Researcher: How can an antibody grip helices where small alanines lie beside charged and polar side chains? That is the problem on this bacterial four helix bundle protein.

Target: MRVWSGGVALAEAVYAATRTFPEDERFGLTSQLRRAAVSIPSNIAEGWGRGSRADYRRFVIVARGSLYEVETQLLLSHRFGFLAQEAYADLRNQTQALSRQLQAMVRSLSASPQSP

Starting Fv: VH: EVQLQESGPSLVKPSQTLSLTCSVTGDSQTSNSWSWIRKFPGNKLEYMGYIEPQGEQYYHPSLKSRISITRDTSKNQYYLQLNSVTTEDTATYYCARAAYYYWGQGTSVTVSS VL: DIVLTQSPATLSVTPGDSVSLSCRASQSVSKMLHWYQQKSHESPRLLIKYASLLLSGIPSRFSGSGSGTDFTLSINSVETEDFGMYFCQQGKEDPTTFGGGTKLEIK

The predicted pose of the binder on its target:
């Protein structure tokens, strides 16, 4: 499943990037970023396990919300000087790719199987 | 499927402004960050600067007084201007998407009288 | 700026040999170290991110290791297509910087 694998890769990258954050951020942006990043693949996996299309869609929408949170917190981390330009650019490339995948998934799970 | 292509002059006289264009296909300029990197004779690579999706520019401190990176989102192009060039600016210039998975082919620029 | 020192400058080998290329940083870059290959007449190609993460489509004979200041790119059983320049790059601090390169050439 490509979207789940992308979510796992993003979480791994967030953990790597946040290892260099100031110690003062351990319960701030470090913790918040890691929690939001882990939530993305976790919700995709849970939605997959529910067995109904409506439940799967709902969990994919939750995962998309967590992705927007990650994007905001990455920008803040960069603006505060915790996250260098290349690390920010790399993580943003990953979030943008994942965002397109999640948007496509939500549309697919919303579409009528039969239409005229 | 992201593709980048540099264009501009191959020869520039000292004290003039070097102007290069990067044309982008397969991606939106406002979704990613876009960089200029150059390779000097002798294979030394130097990051020059980039422009963020929000339009903010960041430049290498050694170039900050004479570099400008801008974009035209309607043409899906971004640009390098380097003022007051010297022969030490002779290099192959690359445009690249930041995090550097996608690069242009490079354009050779010689600064000579 | 963080200086990256690559060694050796040139490495001459026969296809089938296994090799290691070194990159040393002037201060810790944690795992924020990336490796590129540049063949003649081509643009740089990203091989490895974050010291050890092999990119999709890169042959498994390539691997990376290290953290902090000392990093290694290894090629197990060099193939003729592997000859060219290899660069490291740090993404820990702005501005991002590159090493001087190692040329891998046929003996």
């Amino acid at each position: 499943m490509r979207v789940w694998s992308g979510g796992v890769a993003l979480a791994e990258a967030v953990y790597a990037a946040t290892r260099t954050f100031p110690e003062d951020e351990r319960f701030g942006l470090t913790s918040q970023l890691r929690r939001a990043a882990v939530s993305i693949p976790s919700n995709i996996a849970e939605g997959w396990g529910r067995g109904s299309r409506a439940d799967y869609r709902r969990f994919v929408i939750v995962a998309r919300g967590s992705l927007y949170e990650v994007e905001t917190q990455l920008l803040l981390s960069h603006r505060f000087g915790f996250l260098a330009q290349e690390a920010y650019a790399d993580l943003r490339n990953q979030t943008q790719a994942l965002s397109r995948q999640l948007q496509a998934m939500v549309r697919s799970l919303s579409a009528s199987p039969q239409s005229p | 499927e992201v593709q980048l292509q540099e264009s501009g002059p191959s020869l520039v006289k000292p004290s003039q402004t070097l102007s290069l264009t990067c044309s982008v296909t397969g991606d939106s300029q406002t979704s990613n960050s876009w960089s200029w990197i150059r390779k000097f004779p002798g294979n030394k690579l130097e990051y020059m600067g980039y422009i963020e999706p929000q339009g903010e520019q960041y430049y290498h401190p050694s170039l900050k007084s004479r570099i400008s990176i801008t974009r035209d989102t309607s043409k899906n192009q971004y640009y390098l201007q380097l003022n007051s060039v010297t022969t030490e600016d002779t290099a192959t210039y690359y445009c690249a998407r930041a995090a550097y998975y996608y690069w242009g082919q490079g354009t050779s620029v010689t600064v000579s009288s | 700026d963080i200086v990256l020192t690559q060694s050796p400058a040139t490495l001459s080998v026969t296809p089938g040999d296994s090799v290691s290329l070194s990159c040393r940083a002037s201060q810790s870059v944690s795992k924020m170290l990336h490796w590129y290959q540049q063949k003649s007449h081509e643009s740089p190609r990203l091989l490895i991110k974050y010291a050890s993460l092999l990119l999709s489509g890169i042959p498994s004979r390539f691997s990376g290791s290290g953290s902090g200041t000392d990093f290694t790119l290894s090629i197990n059983s060099v193939e003729t297509e592997d000859f060219g320049m290899y660069f490291c790059q740090q993404g820990k601090e702005d501005p991002t910087t590159f090493g001087g390169g190692t040329k891998l050439e046929i003996k």

Modeller: It must cover nonpolar surface while finding partners for buried polar groups. Every structure and binding effect here comes from computation, not measurement. Numbering is sequential along each chain; antibody residues are marked heavy or light, and the rest are the target's.

Researcher: What about histidine in place of light Tyr50 and leucine in place of light Asp94?

Modeller: This mutant badly underperforms the start in silico. The original residues hydrogen-bond to Asp90 and the Gln85 backbone, respectively. Losing either bond might matter, but no reliable pose emerges.

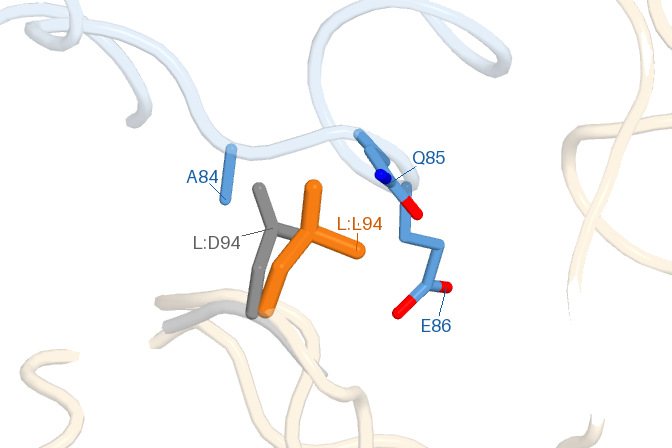
Leucine (orange) in place of light Asp94 (gray), overlaid on the earlier pose, with target Ala84, Gln85 and Glu86 (blue). In every panel, a dashed line is a polar contact in that particular model; the description keeps to bonds found in a majority of the models.

Researcher: Threonine in place of heavy Ser31, and asparagine in place of light Gly91?

Modeller: It roughly matches the start, which stays. The pose shifts, and new hydrogen bonds to Arg100 and Glu86 may be offset by lost contacts with His78 and Asp90.

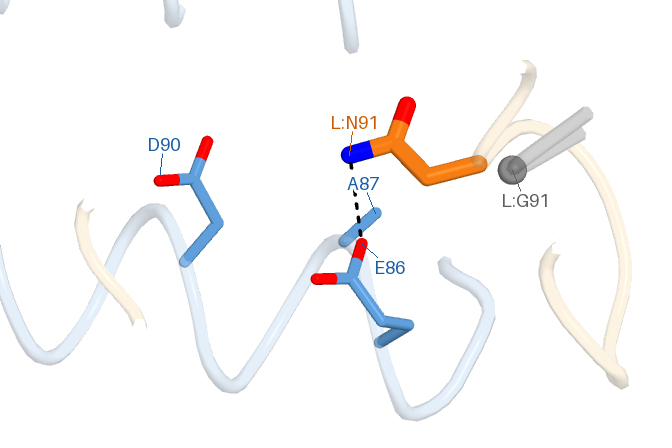
Asparagine in place of light Gly91, with target Glu86 and Ala87.

Researcher: Asparagine in place of heavy Tyr58, and glycine in place of heavy Ala99?

Modeller: The pair severely underperforms the start. Heavy Tyr58 only grazes Arg79, while heavy Ala99 rests against Asp90. Without a dependable mutant pose, the cause is unclear.

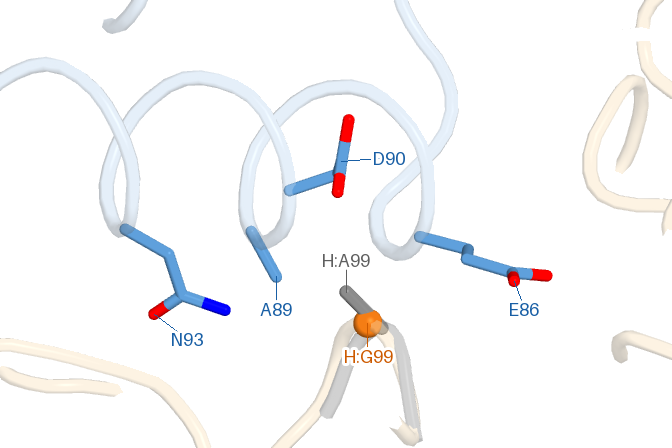
Glycine in place of heavy Ala99, with target Glu86 and Asp90.

Researcher: Glutamate in place of heavy Pro53, and tyrosine in place of light Ser30?

Modeller: This outperforms the start in silico and becomes the current lead. Where proline simply leans on Arg92, glutamate forms a salt bridge and also hydrogen-bonds to Tyr88. The tyrosine covers Thr20, which serine hardly reaches. Either change could contribute.

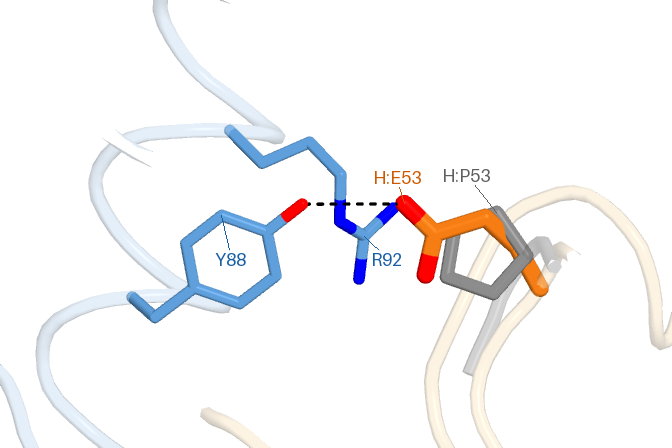
Glutamate in place of heavy Pro53, with target Tyr88 and Arg92.

Researcher: Glutamine in place of heavy Asn32, with isoleucine, glycine and valine in place of light Val29, Tyr30 and Gly91?

Modeller: Together they outperform the current lead and are kept. Light Val91 now presses against Glu86, perhaps filling space that glycine leaves empty; the other three make only glancing contact. The shifted pose trades hydrogen bonds to His78 and Tyr88 for ones to Glu86 and Asn93.

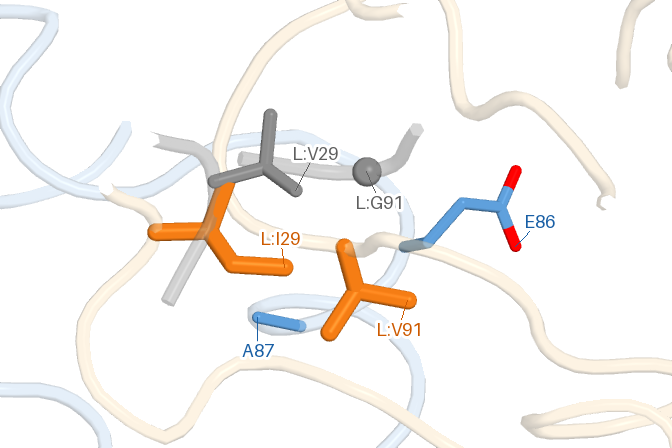
Valine and isoleucine in place of light Gly91 and Val29, with target Glu86 and Ala87.

Researcher: Serine in place of heavy Glu56, and leucine in place of heavy Tyr100?

Modeller: In silico, the mutant outperforms the current lead and replaces it. Neither residue at heavy 56 holds a lasting contact. Leucine stays against Glu86 without tyrosine's hydrogen bond, while heavy Tyr47 and the heavy Ala99 backbone gain bonds to that glutamate, possibly satisfying it better.

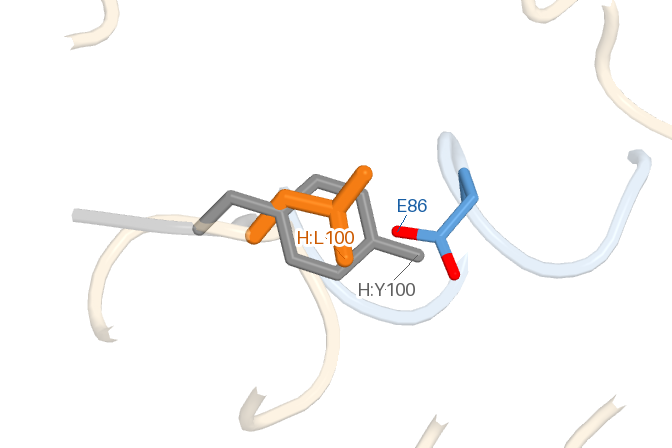
Leucine in place of heavy Tyr100, with target Glu86.

Researcher: Tyrosine in place of heavy Leu100, with arginine, glutamate and valine in place of light Lys49, Val91 and Glu93?

Modeller: That underperforms by a wide margin. Arginine preserves the salt bridge to Asp90, but light Glu91 brings negative charge beside Glu86 and Asp90. Repulsion is plausible, though the change is not isolated.

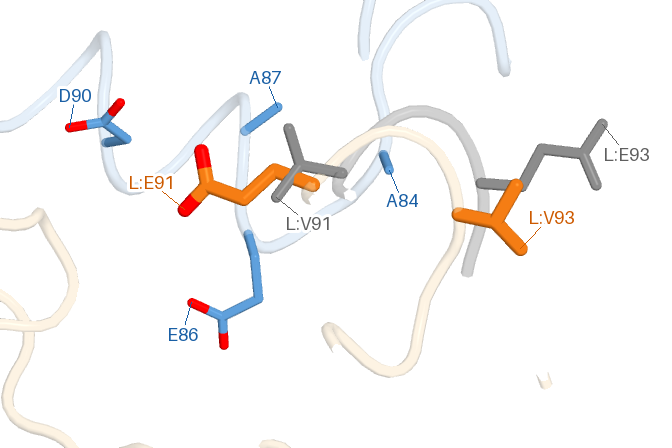
Glutamate and valine in place of light Val91 and Glu93, with target Ala84, Glu86 and Asp90.

Researcher: Leucine in place of light Tyr50?

Modeller: It greatly underperforms in silico. Tyrosine lies across Ala13, Ala16 and Asp90 and hydrogen-bonds to the aspartate, apparently suiting this mixed surface. Leucine keeps no stable contact, and light Leu53 loses Glu12 and Ala13.

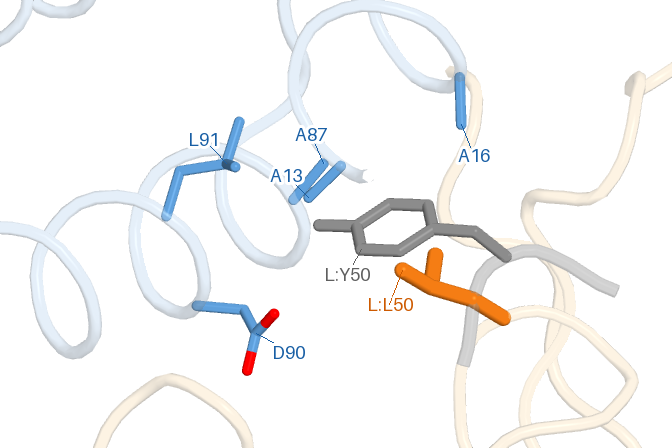
Leucine in place of light Tyr50, with target Ala13, Ala16 and Asp90.

Researcher: Asparagine and aspartate in place of heavy Gln32 and Tyr101, with leucines in place of light Met32 and Lys92?

Modeller: This combination underperforms. The leucines retain contact with Ala17 and Thr20, and hydrogen bonds form to Asn93 and the Ala84 backbone. Losing the bond from heavy Tyr101 to Asp90, or adding an acid near this acidic patch, may outweigh them.

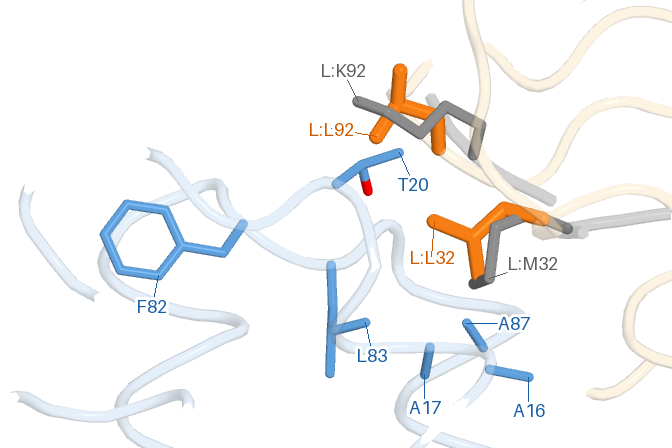
Leucines in place of light Met32 and Lys92, with target Ala17 and Thr20.

Researcher: Tryptophan in place of heavy Gln29, and tyrosine in place of light Met32?

Modeller: The current lead far outperforms it. Tryptophan, like glutamine, only skims the target. Tyrosine keeps methionine's Ala17 contact, bonds to that backbone and reaches Leu83 and Ala87. These added contacts don't explain the drop.

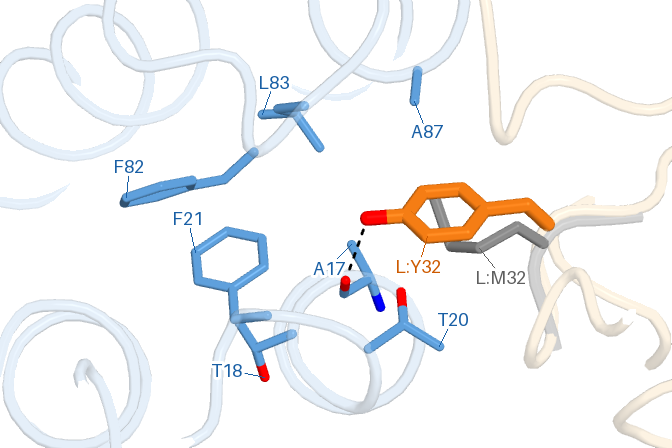
Tyrosine in place of light Met32, with target Ala17, Leu83 and Ala87.

Researcher: Valine and phenylalanine in place of heavy Ser31 and Glu52, with proline and arginine in place of light Asp94 and Thr96?

Modeller: It underperforms drastically, with no trustworthy pose. Light Asp94 normally holds Ala84 and Gln85, and light Thr96 meets Glu86. Rigid proline or bulky arginine might disrupt that fit.

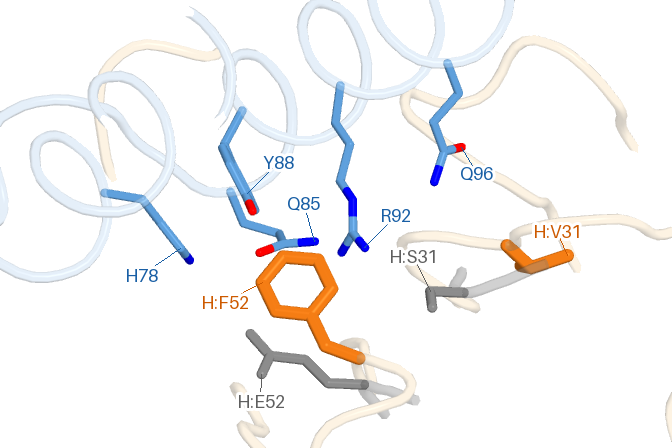
Phenylalanine and valine in place of heavy Glu52 and Ser31, overlaid on the earlier pose, with target His78 and Arg92.

Researcher: Arginine and serine in place of heavy Tyr50 and Ala99, with tyrosine and asparagine in place of light Lys31 and Val91?

Modeller: In silico, it underperforms heavily. Replacing light Lys31 removes a like charge near Arg19, but light 91 and heavy Tyr47 lose their close fit against Glu86. Looser packing there may contribute.

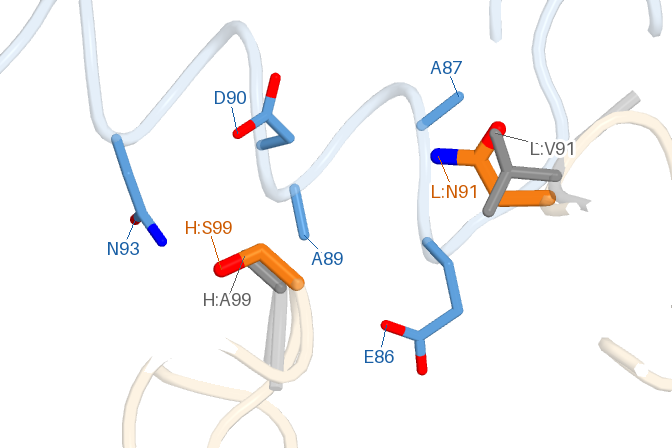
Serine and asparagine in place of heavy Ala99 and light Val91, with target Glu86 and Asp90.

Researcher: Arginine in place of heavy Ser33, with isoleucine, valine and methionine in place of light Tyr50, Glu93 and Asp94?

Modeller: The mutant sharply underperforms and sits differently, with arginine against Gly81 and isoleucine against Phe80. The replaced residues' hydrogen bonds to Gln85 and Asp90 disappear, suggesting they help set the pose.

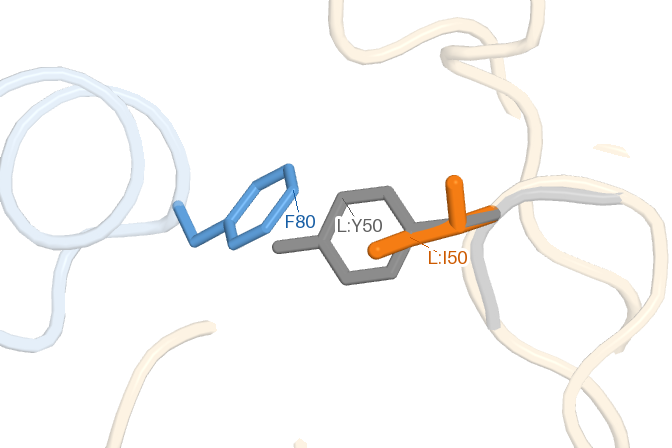
Isoleucine in place of light Tyr50, with target Phe80 and the old binder overlaid on the new pose.

Researcher: Isoleucine in place of light Tyr50, alone?

Modeller: This too underperforms severely. Isoleucine still covers Ala13 and Ala16 but loses Asp90, and light Leu53 again loses Glu12 and Ala13. Nonpolar bulk alone seems insufficient.

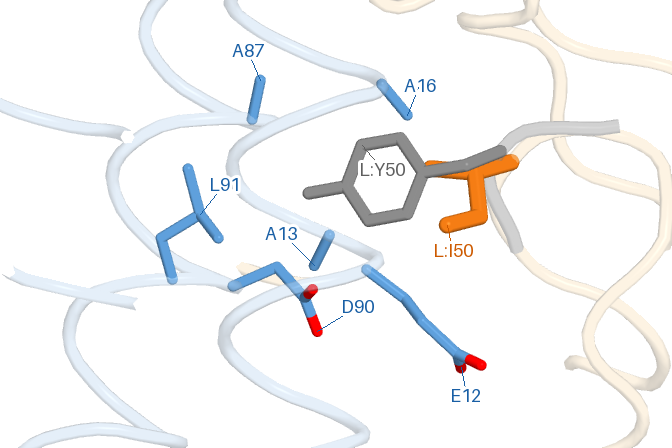
Isoleucine in place of light Tyr50, with target Ala13, Ala16 and Asp90.

Researcher: Glycine in place of heavy Ala99, alone?

Modeller: It outperforms the current lead in silico and is kept. Alanine's contacts with Ala89 and Asp90 go, as does the heavy Tyr101 bond to Asp90, which thus appears dispensable. The backbone bond to Glu86 remains and heavy Ser35 adds another, perhaps because removing the methyl allows a closer fit. The earlier setback involving this change may reflect heavy Asn58 or the different background.

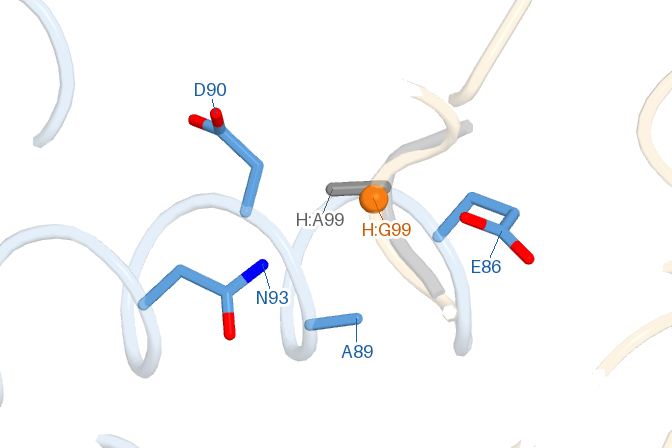
Glycine in place of heavy Ala99, with target Glu86, Ala89 and Asp90.

Researcher: Which design comes out best?

Modeller: That one, which far outperforms the start in silico. It carries heavy Gln32, Glu53, Ser56, Gly99 and Leu100, plus light Ile29, Gly30 and Val91.

Final Fv: VH: EVQLQESGPSLVKPSQTLSLTCSVTGDSQTSQSWSWIRKFPGNKLEYMGYIEEQGSQYYHPSLKSRISITRDTSKNQYYLQLNSVTTEDTATYYCARAGLYYWGQGTSVTVSS VL: DIVLTQSPATLSVTPGDSVSLSCRASQSIGKMLHWYQQKSHESPRLLIKYASLLLSGIPSRFSGSGSGTDFTLSINSVETEDFGMYFCQQVKEDPTTFGGGTKLEIK

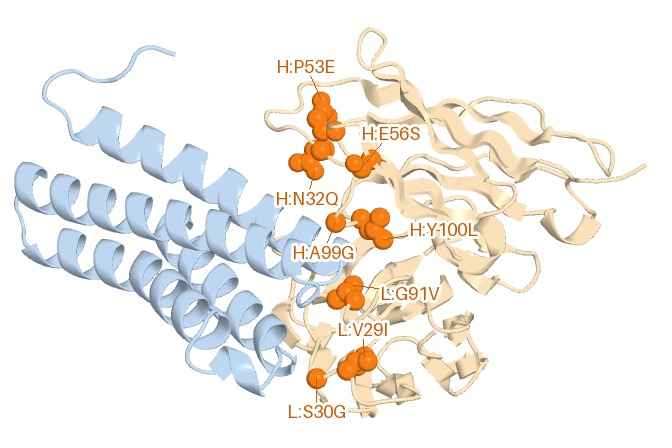
The final complex, with the target pale blue, the binder pale orange and changed side chains as orange spheres.

Researcher: What does this target want from a binder?

Modeller: The predictions favor surrounding Glu86 with neutral hydrogen-bond donors: heavy Ser35, heavy Tyr47 and the backbone of a glycine at heavy 99, with heavy Leu100 and light Thr96 packed alongside. For Asp90, they favor a positive charge at light 49 and tyrosine at light 50, whose ring also covers Ala13 and Ala16. Compact, nonpolar light Val91 meets Ala87, light Met32 covers Ala17, and polar light Asp94 holds the Gln85 backbone.

They most clearly disfavor leucine or isoleucine at light 50. An acid at light 91, a ring at light 32 and nonpolar replacements at light 94 also look risky, though each appears only alongside other changes.